# Substitutions in a minibinder against SulA

The target was the cell division inhibitor SulA, from Gammaproteobacteria.

Target sequence: MSQVDQAAGLRRWAETQAPPRQAATTGSPSRVLVTLGLPRGAEADVTPVGEALMRWHEQGQRWVGDPATWRIVALSVNSPHFSTLASQQTRWALWVGDDPDGFRRGYAILKRMVQQGGPRRLLLVHPTLPSRAGLLDNLQQAAALFLGVQLLVIAPPKSRRACP

Starting minibinder sequence: MTAEEFEKKFLIFLYFLEFNRENFTKEDIRILKRYLRKVVKGMSKEQREEYRRLVLEKLKKYVSPEDYEEFKKILD

In silico complex, binder last:
Amino acid sequence: MSQVDQAAGLRRWAETQAPPRQAATTGSPSRVLVTLGLPRGAEADVTPVGEALMRWHEQGQRWVGDPATWRIVALSVNSPHFSTLASQQTRWALWVGDDPDGFRRGYAILKRMVQQGGPRRLLLVHPTLPSRAGLLDNLQQAAALFLGVQLLVIAPPKSRRACP
Amino acid sequence: MTAEEFEKKFLIFLYFLEFNRENFTKEDIRILKRYLRKVVKGMSKEQREEYRRLVLEKLKKYVSPEDYEEFKKILD
Repeated sequence: MSQVDQAAGLRRWAETQAPPRQAATTGSPSRVLVTLGLPRGAEADVTPVGEALMRWHEQGQRWVGDPATWRIVALSVNSPHFSTLASQQTRWALWVGDDPDGFRRGYAILKRMVQQGGPRRLLLVHPTLPSRAGLLDNLQQAAALFLGVQLLVIAPPKSRRACP
Repeated sequence: MTAEEFEKKFLIFLYFLEFNRENFTKEDIRILKRYLRKVVKGMSKEQREEYRRLVLEKLKKYVSPEDYEEFKKILD
């Protein structure tokens, strides 16, 4: 099946993300989150992204809402569908794993994204990184300074001085 | 600039080198020159001399001799 057929289907799906006029069915509205940087690109397991959204929800991040309402779409930055999705979708994320090369790979993905006219604001999504919080800030600043990309980084909760 | 800002500007420079080590293009060189010109304007003379030393030490491995000489001038 051709790449054009996939792009047409993705565009049609993106157009259905407008809120439903009625809550008459269980097909509740979903917010699309196009996620770059997952292993295996478009074939990626998106479970880690859903787990990150759940974690933020449980930590009180109100903007997440019900995590089940997110429709997570894995995409390789090298996908032939990239430009079409970039013209249609407004909510984007970059996954950065906890492996030693994750931040370098994340930067390379953003660099490729910019060359193709991708979004200039993305949510940064990652597993729990207890010893690497400063690296998230450094990636955020490098993306802004060198690529003109604003990464939205969710601050970890205060673990030892949390107010009861 | 404060000591914390200085350290941060050097760390960001190091991350730029690391992030681009496998695909260091002429555009990357241009971007880095622009960054370094901006960063040194916010430094005292003493900070600039230290930053120059640290940056040039690292750059030697990543750029051509011709580009290295240009960076030396920018950091002067």

All structures and binding changes here were computed rather than measured, with outcomes reflecting how each variant's modelled interface was rated.

## Trial 1: K8H

K8H, in the binder's first helix, was predicted to bind worse than the starting design, which served as the baseline. K8 had formed a salt bridge with SulA D137 and a hydrogen bond to SulA N138, whereas the variant could not be placed reliably. Histidine is shorter and mostly uncharged, so it probably could not replace those interactions.

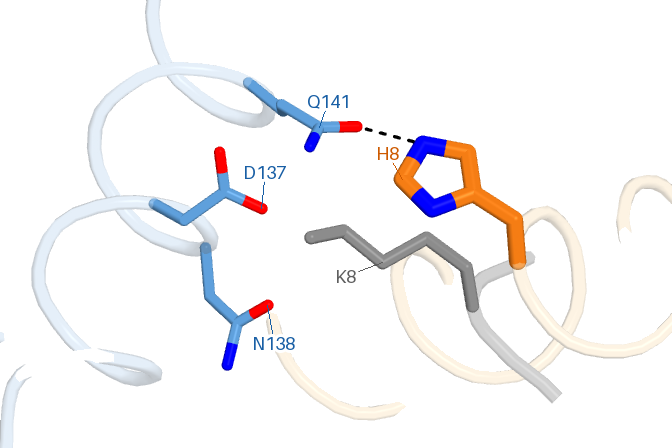
K8H beside SulA D137, N138 and Q141, with the old side chain in gray, the new one in orange and target residues in blue. Throughout, dashed lines are the polar contacts of just the one model drawn; the text counts only contacts that most of the models share.

## Trial 2: I31W

The calculation disfavored I31W, in the second helix. Isoleucine had rested against SulA F146, and with tryptophan no dependable binding arrangement emerged. The large indole ring may have needed more room than this spot offered.

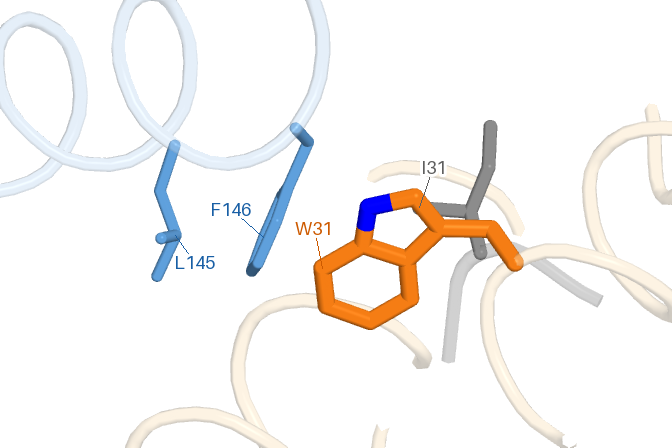
I31W with SulA L145 and F146.

## Trial 3: F16M

Predicted binding was reduced by F16M. From the first helix, the binder's F16 had also packed against SulA F146. The variant's position was uncertain, but a flexible methionine is plausibly a poor replacement for a rigid ring against an aromatic partner.

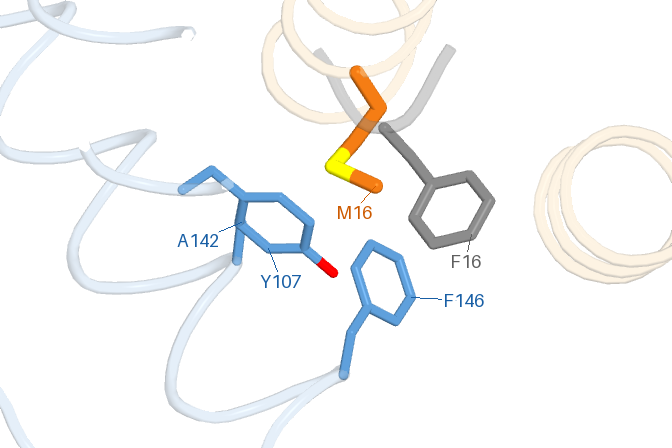
F16M near SulA Y107, A142 and F146.

## Trial 4: N20I

N20I, at the end of the first helix, scored below the baseline. Asparagine had made a hydrogen bond to SulA K111, which an isoleucine side chain cannot do. That loss is a likely cause, although the modelled complex was too uncertain to confirm it.

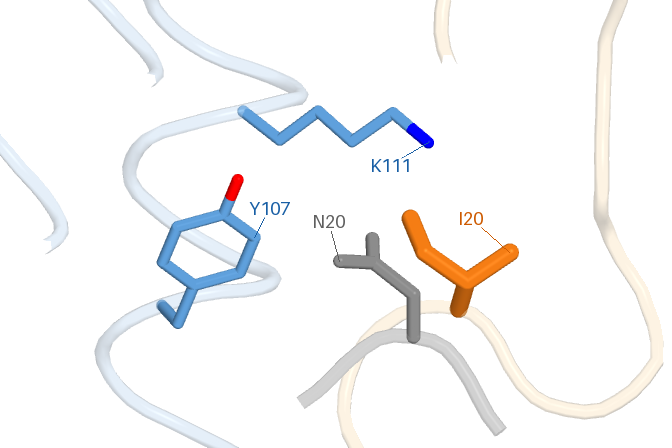
N20I alongside SulA Y107 and K111.

## Trial 5: D28W

D28W, in the second helix, was computed to be unfavorable. The aspartate had formed a salt bridge with SulA K111, and the variant had no well-defined placement. Because tryptophan removed the charge and added bulk, either change could have been responsible.

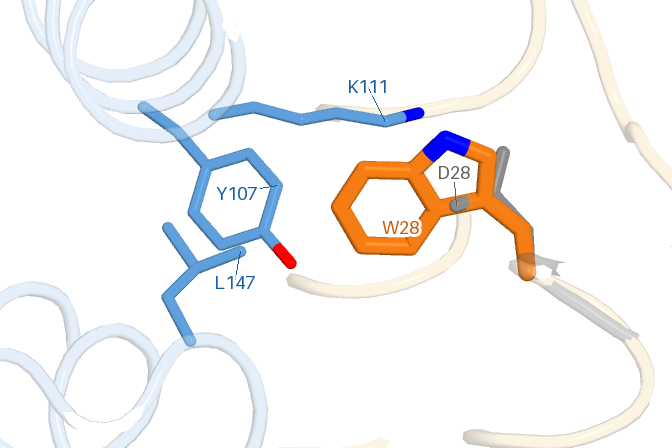
D28W laid onto the earlier design's pose, with SulA Y107, K111 and L147.

## Trial 6: L54E

With L54E, in the third helix, the binder was predicted to bind worse. L54 had no consistent contact with SulA and the variant was not reliably positioned, so the contacts did not explain the result. One possibility is that a charge here disturbed the binder's own helical packing.

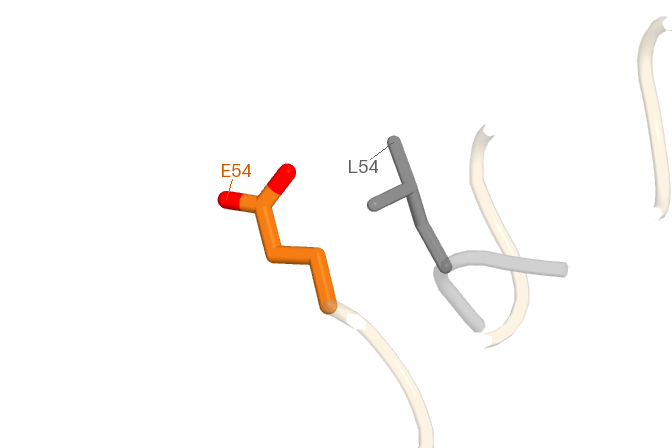
L54E, with no target residue close enough to be drawn.

## Trial 7: D28A

D28A scored below the baseline, which was still the starting design. Alanine could not keep the salt bridge to SulA K111, and the binding arrangement again became uncertain. Since small and large neutral replacements both fared poorly, losing the aspartate seemed a better explanation than crowding alone.

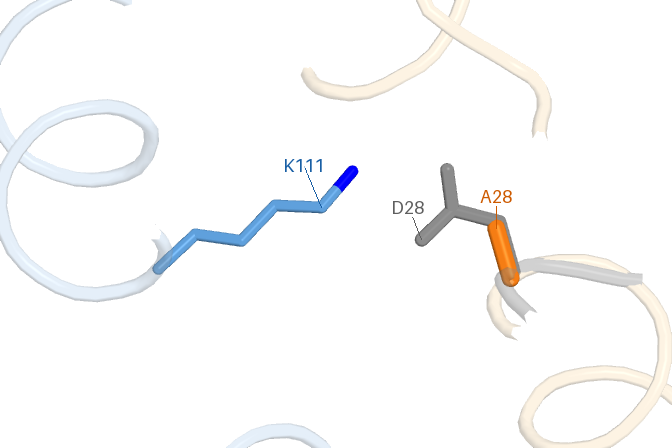
D28A laid onto the earlier design's pose, with SulA K111.

## Trial 8: E18Y

Predicted binding was improved by E18Y, in the first helix, and this variant became the baseline. Glutamate had only grazed SulA R104, while tyrosine packed against it, as aromatic rings often do with arginine. The binder's R21 also gained a salt bridge with SulA D101 and packing against R104, although the binder's K8 lost its hydrogen bond to SulA N138. The benefit could have come from the ring, from removing the glutamate, or from these neighboring adjustments.

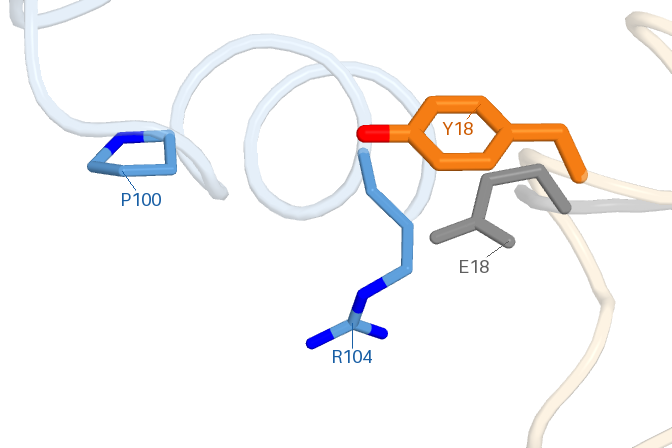
E18Y with SulA P100 and R104.

## Trial 9: Y18K/E27W/D28E

Y18K/E27W/D28E was strongly disfavored by the calculation. In the baseline, Y18 had packed against SulA R104, D28 had paired with SulA K111, and E27, in the second helix, had made no lasting target contact. The variant gave no trustworthy arrangement. Lysine near R104 may have been repelled, and the longer acid at position 28 may have fitted poorly, but this trial could not separate the three substitutions.

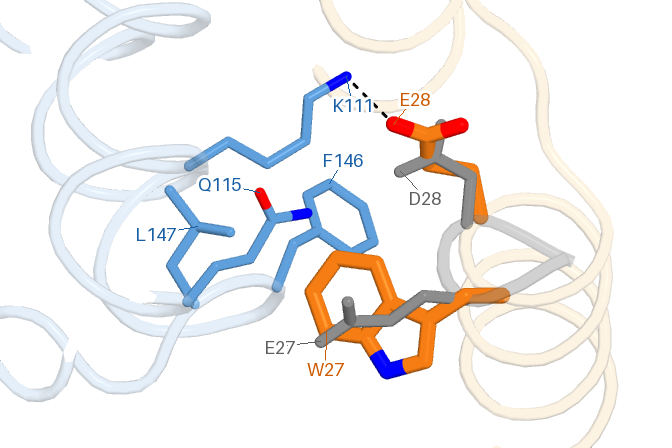
D28E and E27W with SulA K111, Q115, F146 and L147.

## Trial 10: R21A/I31A/P65K

R21A/I31A/P65K scored above the baseline, and all three substitutions were carried forward with E18Y. In the loop after the first helix, R21A gave up the salt bridge to SulA D101 and the packing against SulA R104, but it also removed a positive charge close to that arginine. A31 still touched SulA F146, so a small side chain sufficed for that contact. Position 65, in the fourth helix, had no steady target contact before or after. Relief of charge repulsion is a reasonable guess, though none of these substitutions was tested alone.

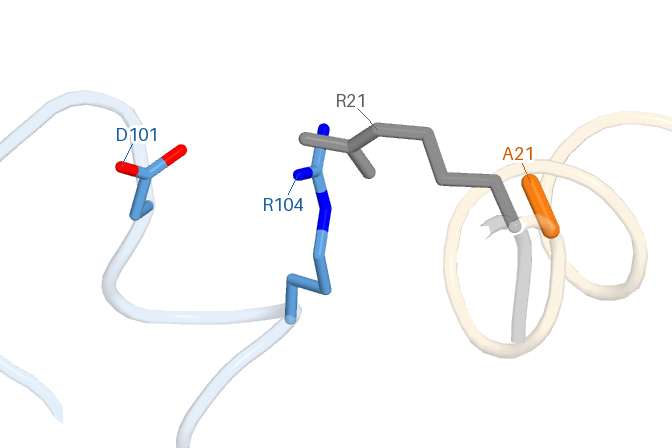
R21A beside SulA D101 and R104.

## Trial 11: Y15F/F19K/Y35H

The Y15F/F19K/Y35H variant was predicted to bind far worse. In the first helix, Y15 had packed against SulA L135 and N138, and F19 against SulA F103, R104, Y107, L139 and A142. Y35, in the second helix, had lain against SulA L145 and F146.

The variant sat differently on the target, with F15 just brushing SulA P100, K19 just brushing SulA R132, and H35 making no consistent contact. Putting a charge into the largely hydrophobic site of F19 was a plausible cause, but the other two substitutions may have contributed.

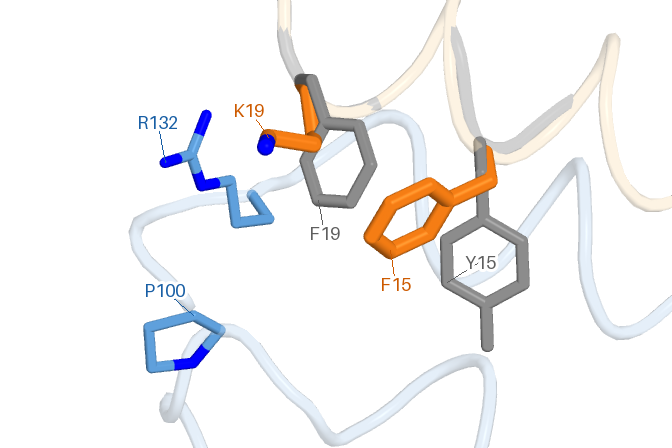
F19K and Y15F with SulA P100 and R132, the old binder laid onto the new pose.

## Trial 12: F16Y/Y18W/A31T

F16Y/Y18W/A31T scored far below the baseline. F16 and A31 had both contacted SulA F146, Y18 had contacted SulA R104, and the variant could not be positioned with confidence. All three side chains grew, and two brought hydroxyl groups toward the nonpolar F146. Crowding or poorly accommodated polarity might explain the result, with no single substitution identifiable as the cause.

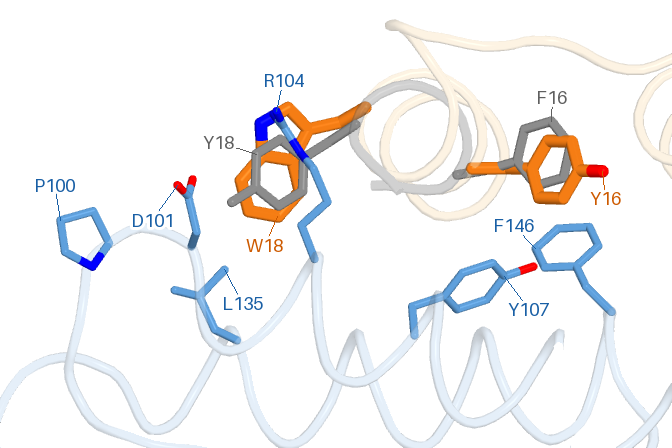
Y18W and F16Y among SulA P100, D101, R104, Y107, L135 and F146.

## Trial 13: F16A

F16A was computed to be unfavorable. Alanine still touched SulA F146, and the binder's L32 gained a contact with the same ring. A methyl group covers much less surface than a phenyl ring, however, and L32 apparently did not make up the difference.

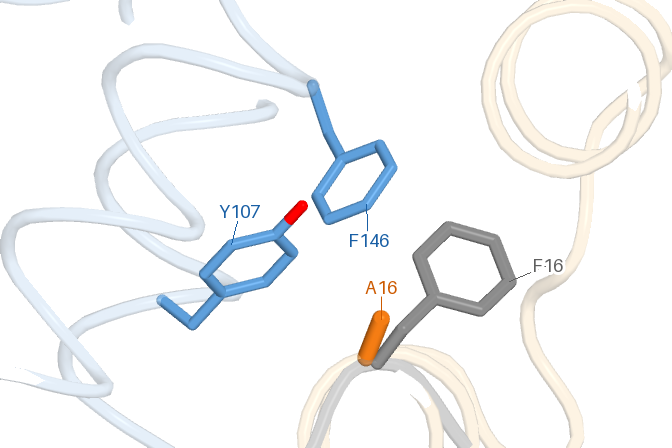
F16A with SulA Y107 and F146.

## Trial 14: D28E

On its own, D28E sharply reduced predicted binding. Glutamate kept the salt bridge with SulA K111, packed against SulA K111 and L147, and made a hydrogen bond to SulA Y107. The binder's L32 also reached SulA F146. These added contacts did not explain the drop. Together with D28W and D28A, the result suggested that this position needed the short reach of aspartate as well as its charge.

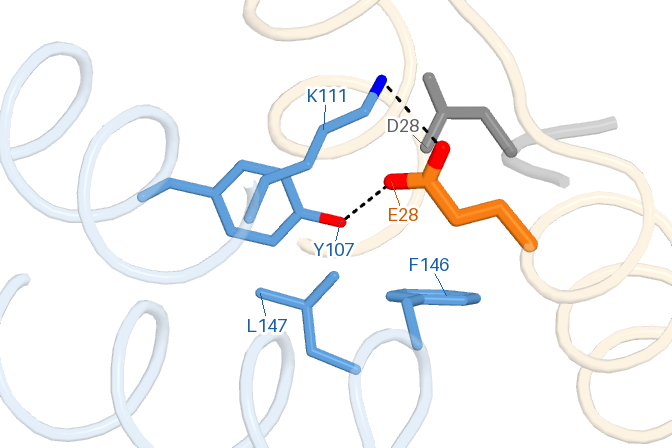
D28E with SulA Y107, K111, F146 and L147.

## Trial 15: L11S/Y15Q/Y18S

Predicted binding was essentially unchanged by L11S/Y15Q/Y18S, and the baseline was kept. Along the first helix, L11 had packed against SulA N138, Y15 against SulA L135 and N138, and Y18 against SulA R104. The smaller polar replacements only skimmed the same partners.

Weakening all three contacts at no clear cost suggested that this edge of the interface was tolerant. It also cast doubt on ring packing as the whole explanation for E18Y. Removing the glutamate may have mattered more, although effects within this combination could have offset one another.

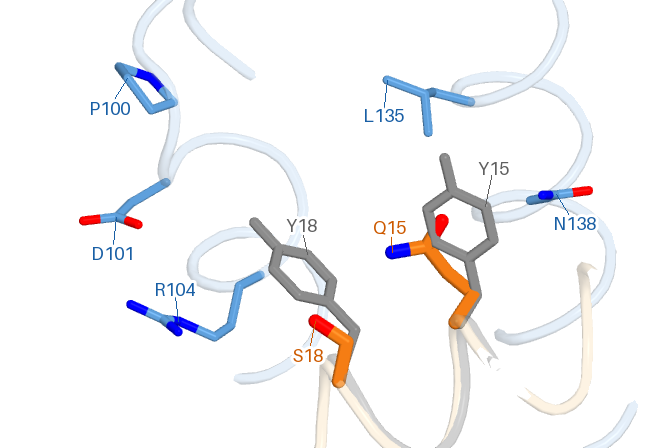
Y15Q and Y18S near SulA P100, D101, R104, L135 and N138.

## Trial 16: F16G

The calculation strongly disfavored F16G. Glycine left no side chain to meet SulA F146, and no reliable complex emerged. It also tends to destabilize helices, which may be why it cost more than alanine. Methionine, alanine and glycine had each fallen short here, consistent with a preference for the phenyl ring.

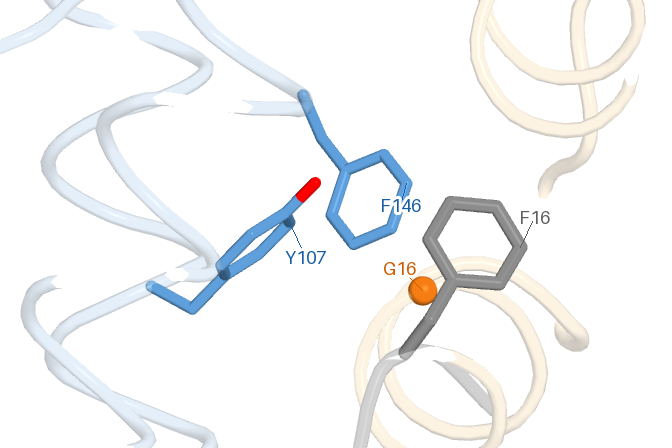
F16G beside SulA Y107 and F146.

## Trial 17: F19L

F19L was predicted to bind better and was kept. Phenylalanine had contacted SulA F103, R104, Y107, L139 and A142, whereas leucine packed only against Y107. Meanwhile, the binder's Y15 picked up SulA L139 and A142, and its K8 lost the salt bridge to SulA D137. The smaller, still hydrophobic leucine may have let Y15 settle onto surface that F19 had occupied, improving the overall fit.

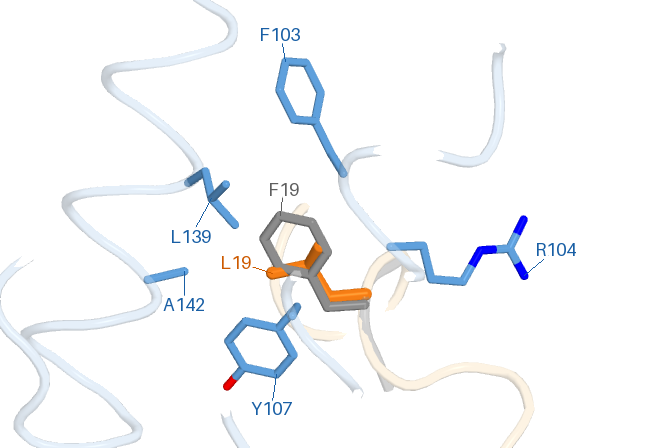
F19L with SulA F103, R104, Y107, L139 and A142.

## The design with E18Y/F19L/R21A/I31A/P65K

The best design overall carried E18Y/F19L/R21A/I31A/P65K. It scored far above the starting design, and its interface was predicted with confidence.

Final sequence: MTAEEFEKKFLIFLYFLYLNAENFTKEDIRALKRYLRKVVKGMSKEQREEYRRLVLEKLKKYVSKEDYEEFKKILD

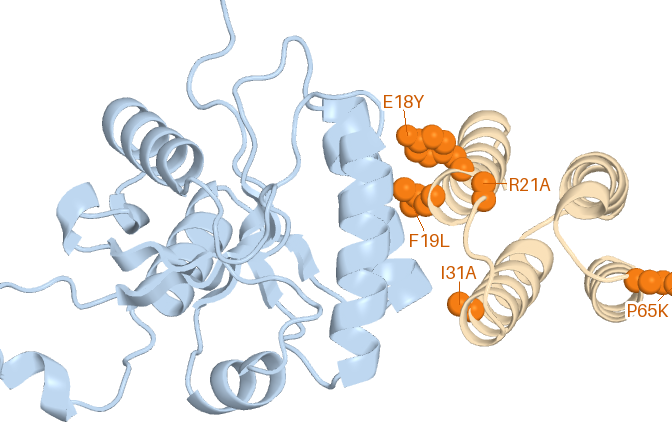
The whole final complex, with SulA in pale blue, the binder in pale orange and the side chains that differ from the start as orange spheres.

## What SulA wanted from a binder

The predictions favored a hydrophobic cover for SulA L145 and F146, supplied by the binder's I12, F16, A31 and Y35. Phenylalanine was preferred at position 16, while position 31 accommodated alanine and fared poorly with tryptophan. Nearby, leucine was favored over phenylalanine at binder position 19, against SulA Y107, with the binder's Y15 covering SulA N138, L139 and A142.

The polar preferences were clearest around SulA K111, which engaged the binder's N20, D28 and the backbone of N23. Asparagine was favored over isoleucine at position 20, and aspartate over every replacement tried at position 28. SulA R104 was met by a salt bridge from the binder's E22 and packing from Y18, although binder positions 11, 15 and 18 tolerated smaller polar residues when changed together.

The calculations argued against shrinking the binder's F16, adding bulk at position 31, neutralizing or lengthening D28, and putting glutamate at position 54. Histidine at position 8 was also disfavored, even though the final design no longer used the K8 salt bridge. More tentatively, because the evidence came from combined substitutions, the predictions favored keeping positive charge away from SulA R104 and out of the hydrophobic site at binder position 19.